Q: The target is an anti-sigma factor antagonist from Bacteroidota.

Target sequence: MHLQINEVAGNKVVAIEGRLDTTTYADLEKTLTNLFDEGCHNMILDCSAMDYVSSSGLRVFLMILKKIKSVGGSLVLCGLQPAIYNVFEISGFLSIFSIRDSLDQALNK

Starting minibinder: SWFKSMQNALRVMAKNFSEKTKKRAEAAMKDLKENEDISKEELKAIIEKYADPDDPGMNFFVEMAKLMVDIQ

Here is the predicted structure of the unmutated complex.
Amino acid sequence: MHLQINEVAGNKVVAIEGRLDTTTYADLEKTLTNLFDEGCHNMILDCSAMDYVSSSGLRVFLMILKKIKSVGGSLVLCGLQPAIYNVFEISGFLSIFSIRDSLDQALNK
Amino acid sequence: SWFKSMQNALRVMAKNFSEKTKKRAEAAMKDLKENEDISKEELKAIIEKYADPDDPGMNFFVEMAKLMVDIQ
Repeated sequence: MHLQINEVAGNKVVAIEGRLDTTTYADLEKTLTNLFDEGCHNMILDCSAMDYVSSSGLRVFLMILKKIKSVGGSLVLCGLQPAIYNVFEISGFLSIFSIRDSLDQALNK
Repeated sequence: SWFKSMQNALRVMAKNFSEKTKKRAEAAMKDLKENEDISKEELKAIIEKYADPDDPGMNFFVEMAKLMVDIQ
């Protein structure tokens, strides 16, 4: 799993590439927590290159959502691949997360 | 409301459980609904009663429910 952190049009974008599973979730959790602790409370997670998510990965998404909401920030996920979108759908997460089809849509809010 | 959104997400999550696990998750959701107005800490304590070390699905449910209560 690889993570790329960029600033695009004044937004912090974290691109997740590869598998978010029991062997990789901690790297994402650490990265997002560090960004949060450095003062980044408005994040876009670009999931377009993420091809797998486990329950451990879903916990990371909920954890960062909780942190961001506690300070009035914003979290947007974008580009969920169809199989992963279905995981969010059956987990009831479509009602909790702000999800957009693409990074462009996430940047336009 | 967030509490209603939490209940809907938990209901969707439980839909795919085994019958035994689904019954336990439904009991947890009923307990949460009957205690909607108590503190977050008390709600998490209620949810924790439903943890089951031998049931990973139920433990996932409990952990997600606790996180969703905290987001309120």

A: All structures and binding effects here are computed estimates that experiments would have to confirm.

Q: Is Asp70 to Gly, in the binder's fourth helix, an upgrade over the start?

A: No, it's a predicted downgrade, and the mutant has no reliable placement on the target. Asp70 makes no lasting contact, so contacts don't explain this, though glycine may loosen the helix.

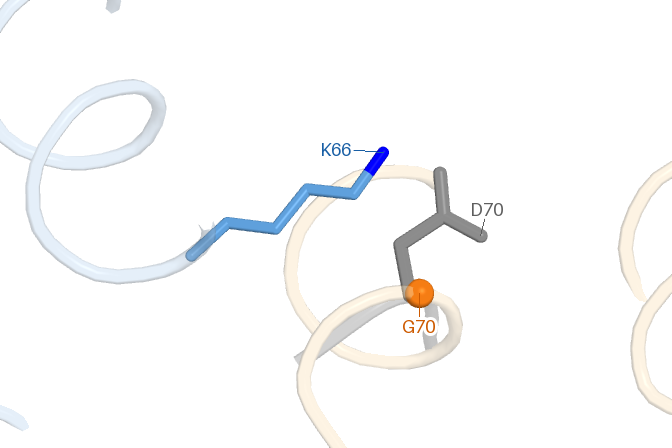
Asp70 to Gly overlaid on the earlier pose near target Lys66, with the old side chain gray, the new orange and target residues blue. In every panel, a dashed line is a polar contact in that particular model; the description keeps to bonds found in a majority of the models.

Q: I'm thinking about Ala9 to Val with Ile71 to Ser. Worth it?

A: Probably not; binding is predicted to fall. Ala9, in the first helix, rests on target Gly92, and Ile71, in the tail, on target Lys66. With both changed, the docking becomes uncertain. Crowding at 9 or lost hydrophobic surface at 71 could be responsible.

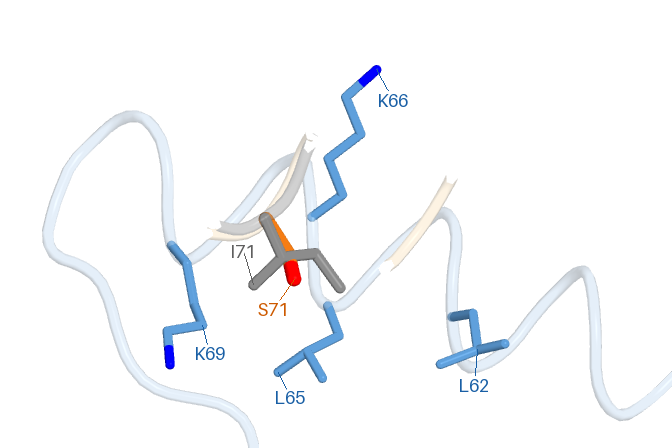
Ile71 to Ser overlaid on the earlier pose, with target Leu62, Leu65, Lys66 and Lys69.

Q: Does Val12 to Asn with Asp70 to Trp strengthen or weaken the complex?

A: It weakens it in the prediction, leaving no dependable pose. Val12, in the first helix, lies against target Gly92, where polar asparagine may fit poorly. Bulky tryptophan arrives with it, so neither edit can be singled out.

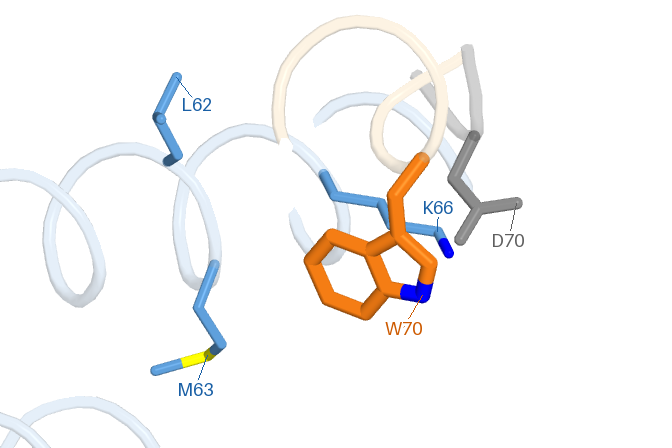
Asp70 to Trp with target Leu62, Met63 and Lys66.

Q: Determine whether binding rises after Met64 to Ala.

A: No, predicted binding falls, and the mutant's placement is unresolved. Met64, in the fourth helix, only grazes target Phe93, but its long nonpolar chain may fill space that alanine leaves empty.

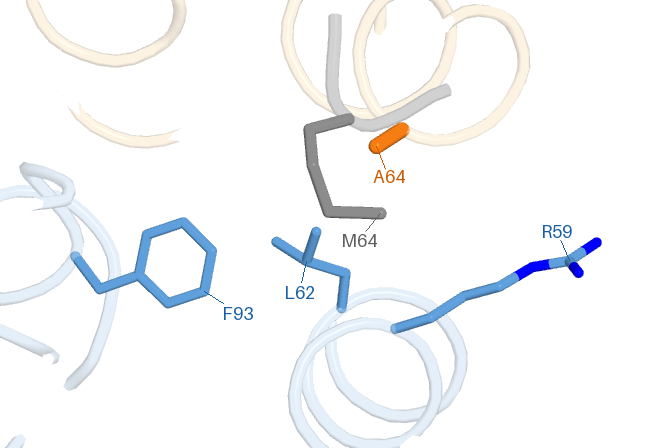
Met64 to Ala with target Arg59, Leu62 and Phe93.

Q: Is Asp70 to Ala an upgrade?

A: No, it's a computed downgrade, again without a trustworthy pose. Alanine suits helices, so glycine's flexibility can't be the whole story here. Aspartate's negative charge may matter near target Lys66, even without a stable contact.

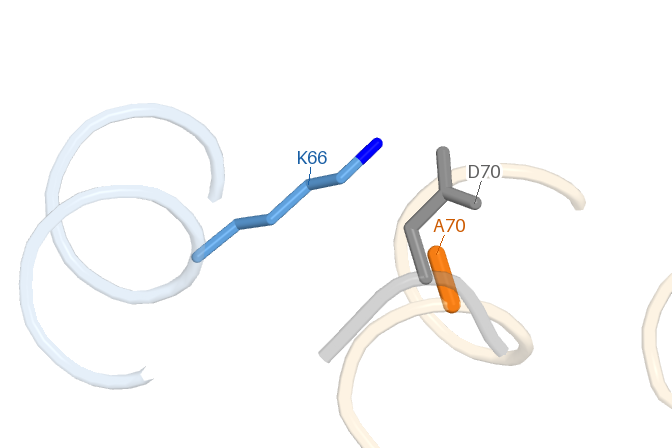
Asp70 to Ala with target Lys66.

Q: How about Ser5 to Lys? Worth it?

A: Probably, yes. A gain in binding is predicted, and this mutant becomes the running best. Ser5, in the first helix, has no regular partner, while the longer lysine brushes target Ser95 and Ile96. Its reach may help, though such light contact is a thin explanation.

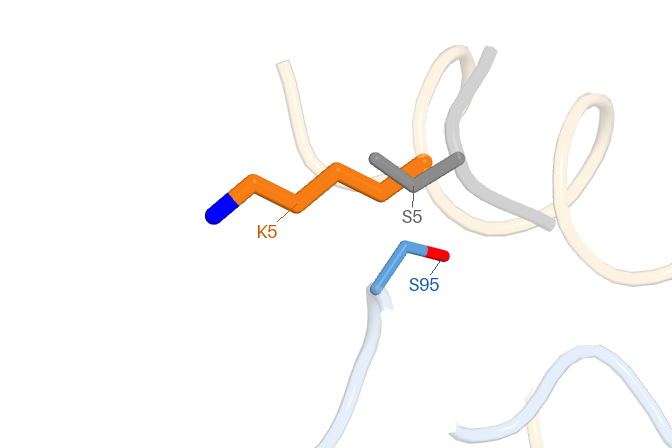
Ser5 to Lys with target Ser95.

Q: Does Met64 to Lys with Asp70 to Arg strengthen or weaken the complex?

A: It greatly weakens the modelled complex. In the running best, Met64 leans on target Arg59 and Leu62, while Asp70 touches target Lys66 and forms a salt bridge with it. The mutant has no credible docking. Both edits put positive charge near positive target residues, so repulsion is plausible, but their shares are unknown.

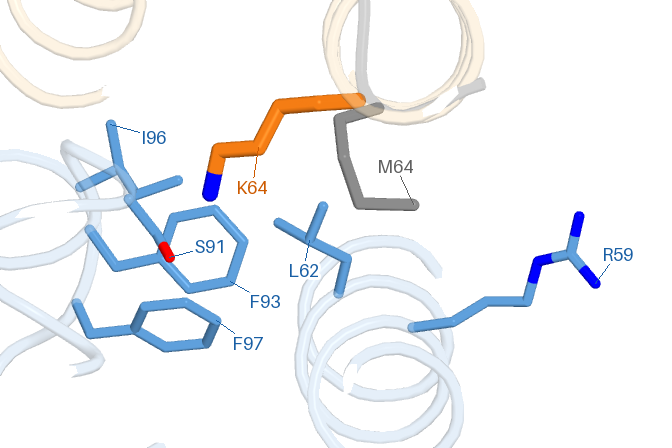
Met64 to Lys overlaid on the earlier pose, with target residues including Arg59, Leu62 and Phe93.

Q: Determine whether binding rises after Gln7 to Ile with Met29 to Val.

A: Yes, predicted binding rises sharply, and both edits join the running best. Neither position, in the first and second helices respectively, keeps contact with the target before or after. The effect may come through the binder's own packing, and neither edit can be credited alone.

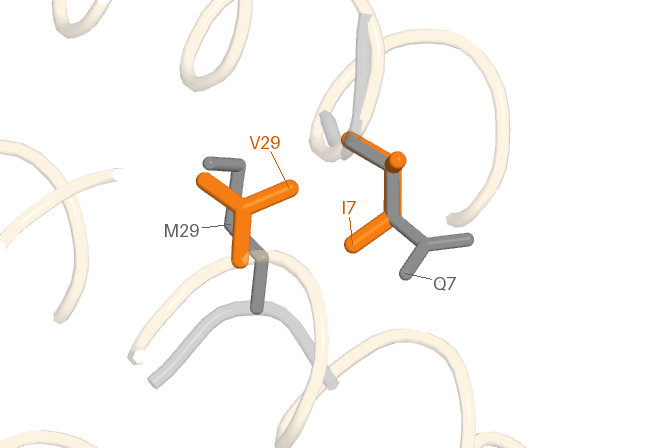
Gln7 to Ile and Met29 to Val, with no target residue close enough to draw.

Q: Is Glu19 to Pro an upgrade over the running best?

A: No, it's predicted to be a sideways move, and it isn't kept. This second-helix position stays clear of the target with either residue, which probably explains the indifference.

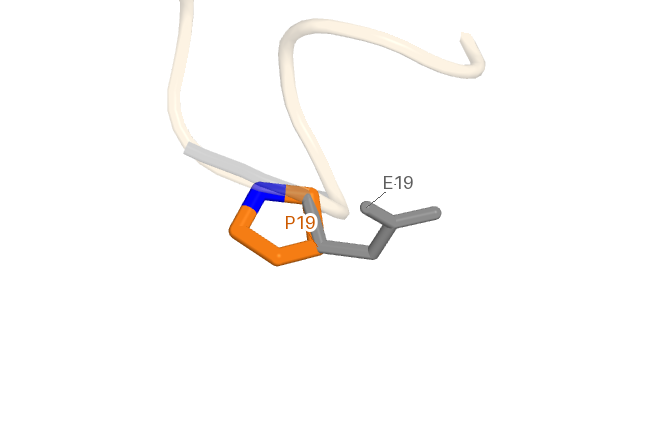
Glu19 to Pro, with no target residue close enough to draw.

Q: I'm considering Leu67 to Pro. Worth it?

A: Probably, yes. Binding is expected to improve, making this the running best. Leu67, in the fourth helix, touches target Leu62 and Met63; proline keeps only Leu62. Elsewhere, binder Trp2 gains contact with target Leu65, binder Phe60 meets target Ser91, and binder Glu63 hydrogen-bonds to target Ser55. Met64 loses target Leu62, and Asp70 loses its salt bridge. Proline often distorts helices, and here it may reseat the binder favorably.

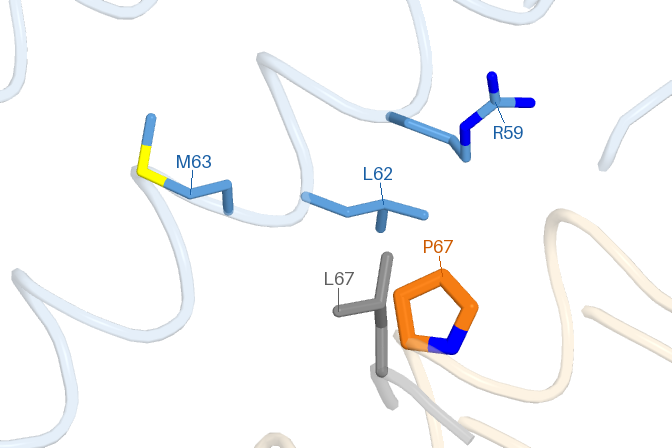
Leu67 to Pro with target Arg59, Leu62 and Met63.

Q: Does Ile71 to Leu strengthen or weaken the complex?

A: It's predicted to weaken it, so isoleucine stays. Ile71 now nestles among target Leu62, Leu65, Lys66 and Lys69. Leucine keeps Leu65 and Lys66, trades packing on Lys69 for a backbone hydrogen bond, and loses Leu62, while binder Met68 picks up target Ile96. The two side chains are the same size, so shape seems to matter.

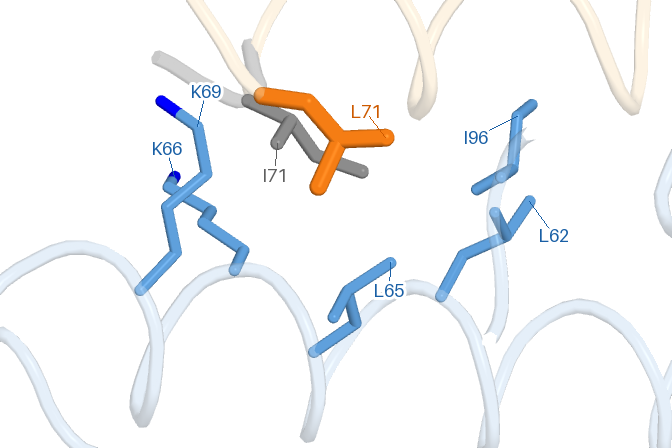
Ile71 to Leu with target Leu62, Leu65, Lys66, Lys69 and Ile96.

Q: Determine whether binding rises after Ala9 to Val alone.

A: No, computed binding falls steeply. Valine keeps alanine's contact with target Gly92 and adds Ile96. However, binder Phe60 loses target Ser91, binder Met68 loses target Phe93, and binder Glu63 loses a salt bridge to target Arg59. Glycine allows a close approach, and the extra bulk may wedge the partners apart.

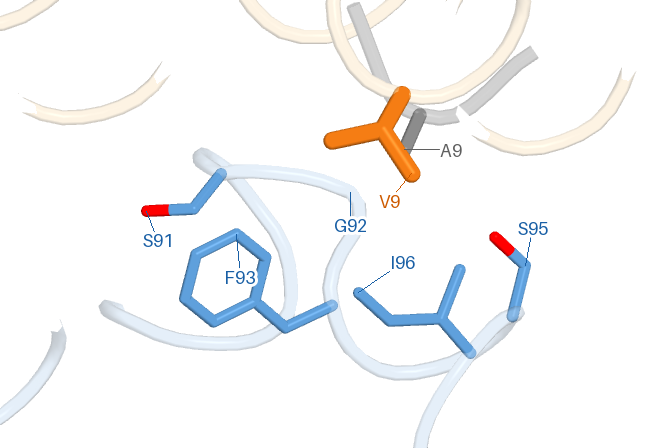
Ala9 to Val with target Ser91, Gly92, Phe93, Ser95 and Ile96.

Q: Is Ala9 to Gly an upgrade?

A: No, it's a large predicted downgrade. The packing on target Gly92 gives way to a backbone hydrogen bond with target Ser95, and binder Met68 gains target Ile96. Alanine's methyl group seems the best fit of the three, and it probably steadies the helix too.

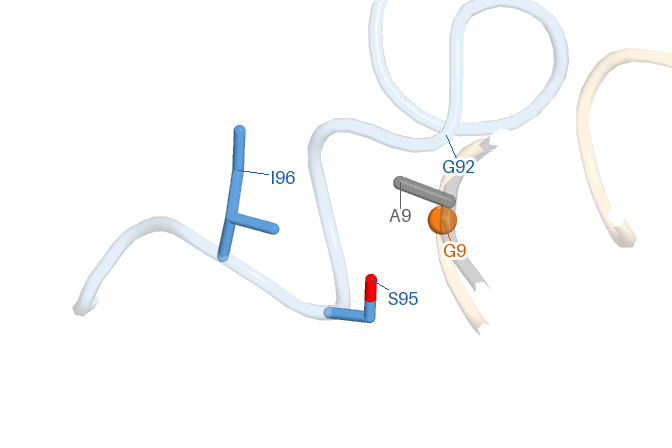
Ala9 to Gly with target Gly92, Ser95 and Ile96.

Q: What about Asp70 to Ser? Worth it?

A: Probably not; a large drop in binding is predicted. Asp70 still lies against target Lys66, whereas serine hardly reaches it, and binder Phe60 loses target Ser91. As with the other replacements here, the missing negative charge may be the cost, although the running best has no salt bridge at this spot.

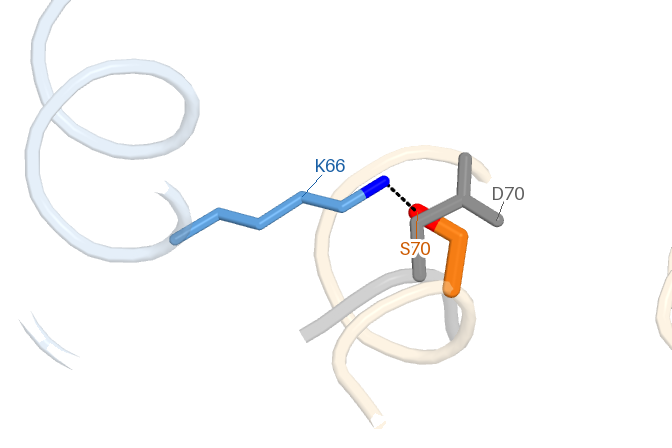
Asp70 to Ser with target Lys66.

Q: Does Met68 to Phe with Gln72 to Arg strengthen or weaken the complex?

A: It weakens it severely in the prediction, with no convincing pose left. Met68, in the fourth helix, sits against target Leu62 and Phe93, and terminal Gln72 skims target Lys69. A rigid ring might not fit where methionine bends, or arginine might repel the lysine; this mutant can't separate the two.

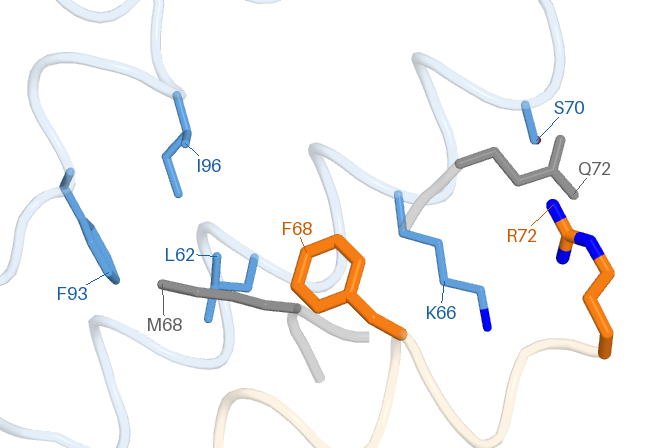
Met68 to Phe and Gln72 to Arg overlaid on the earlier pose, with target residues including Leu62, Lys66 and Phe93.

Q: Determine whether binding rises after Ile71 to Lys.

A: No, predicted binding drops sharply, and the mutant finds no secure placement. Isoleucine covers target Leu62 and Leu65 and lies along Lys66 and Lys69. Lysine likely spoils that hydrophobic fit while bringing like charges together.

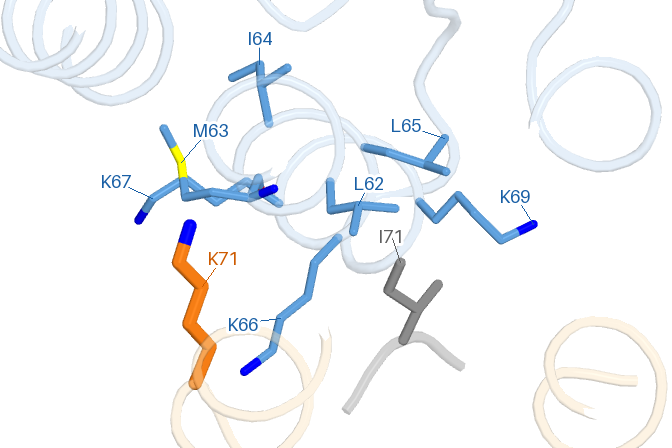
Ile71 to Lys overlaid on the earlier pose, with target residues including Leu62, Leu65, Lys66 and Lys69.

Q: Which design is best overall?

A: The one carrying Ser5 to Lys, Gln7 to Ile, Met29 to Val and Leu67 to Pro. It is predicted to bind far better than the start, with a confidently modelled interface.

Final sequence: SWFKKMINALRVMAKNFSEKTKKRAEAAVKDLKENEDISKEELKAIIEKYADPDDPGMNFFVEMAKPMVDIQ

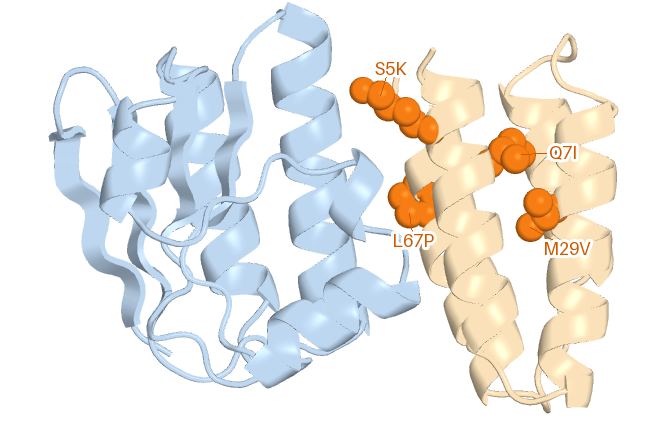
The final complex, with the target pale blue, the binder pale orange and side chains that differ from the start as orange spheres.

Q: What does this target want from a binder?

A: The predictions favor nonpolar cover for its hydrophobic patch, with acidic residues beside its positive ones. The binder's Phe60, Met64, Pro67 and Met68 together cover target Leu58, Leu62 and Phe93, and its Ile71 fits among target Leu62, Leu65, Lys66 and Lys69. Binder Glu63 pairs with target Arg59 and Ser55, and binder Asp70 rests against target Lys66.

In the first helix, small Ala9 and nonpolar Val12 sit on target Gly92. Binder Trp2 reaches target Leu65, Lys69 and Ile96, while binder Met13 and Asn16 meet target Ser91 and Ile90, though those positions go unedited. Lys5 and the pair of Ile7 and Val29 are favored without firm target contacts.

The predictions argue against growing or shrinking Ala9, trimming Met64, replacing Asp70, reshaping Ile71, or putting positive charge near the target's Arg59, Lys66 and Lys69.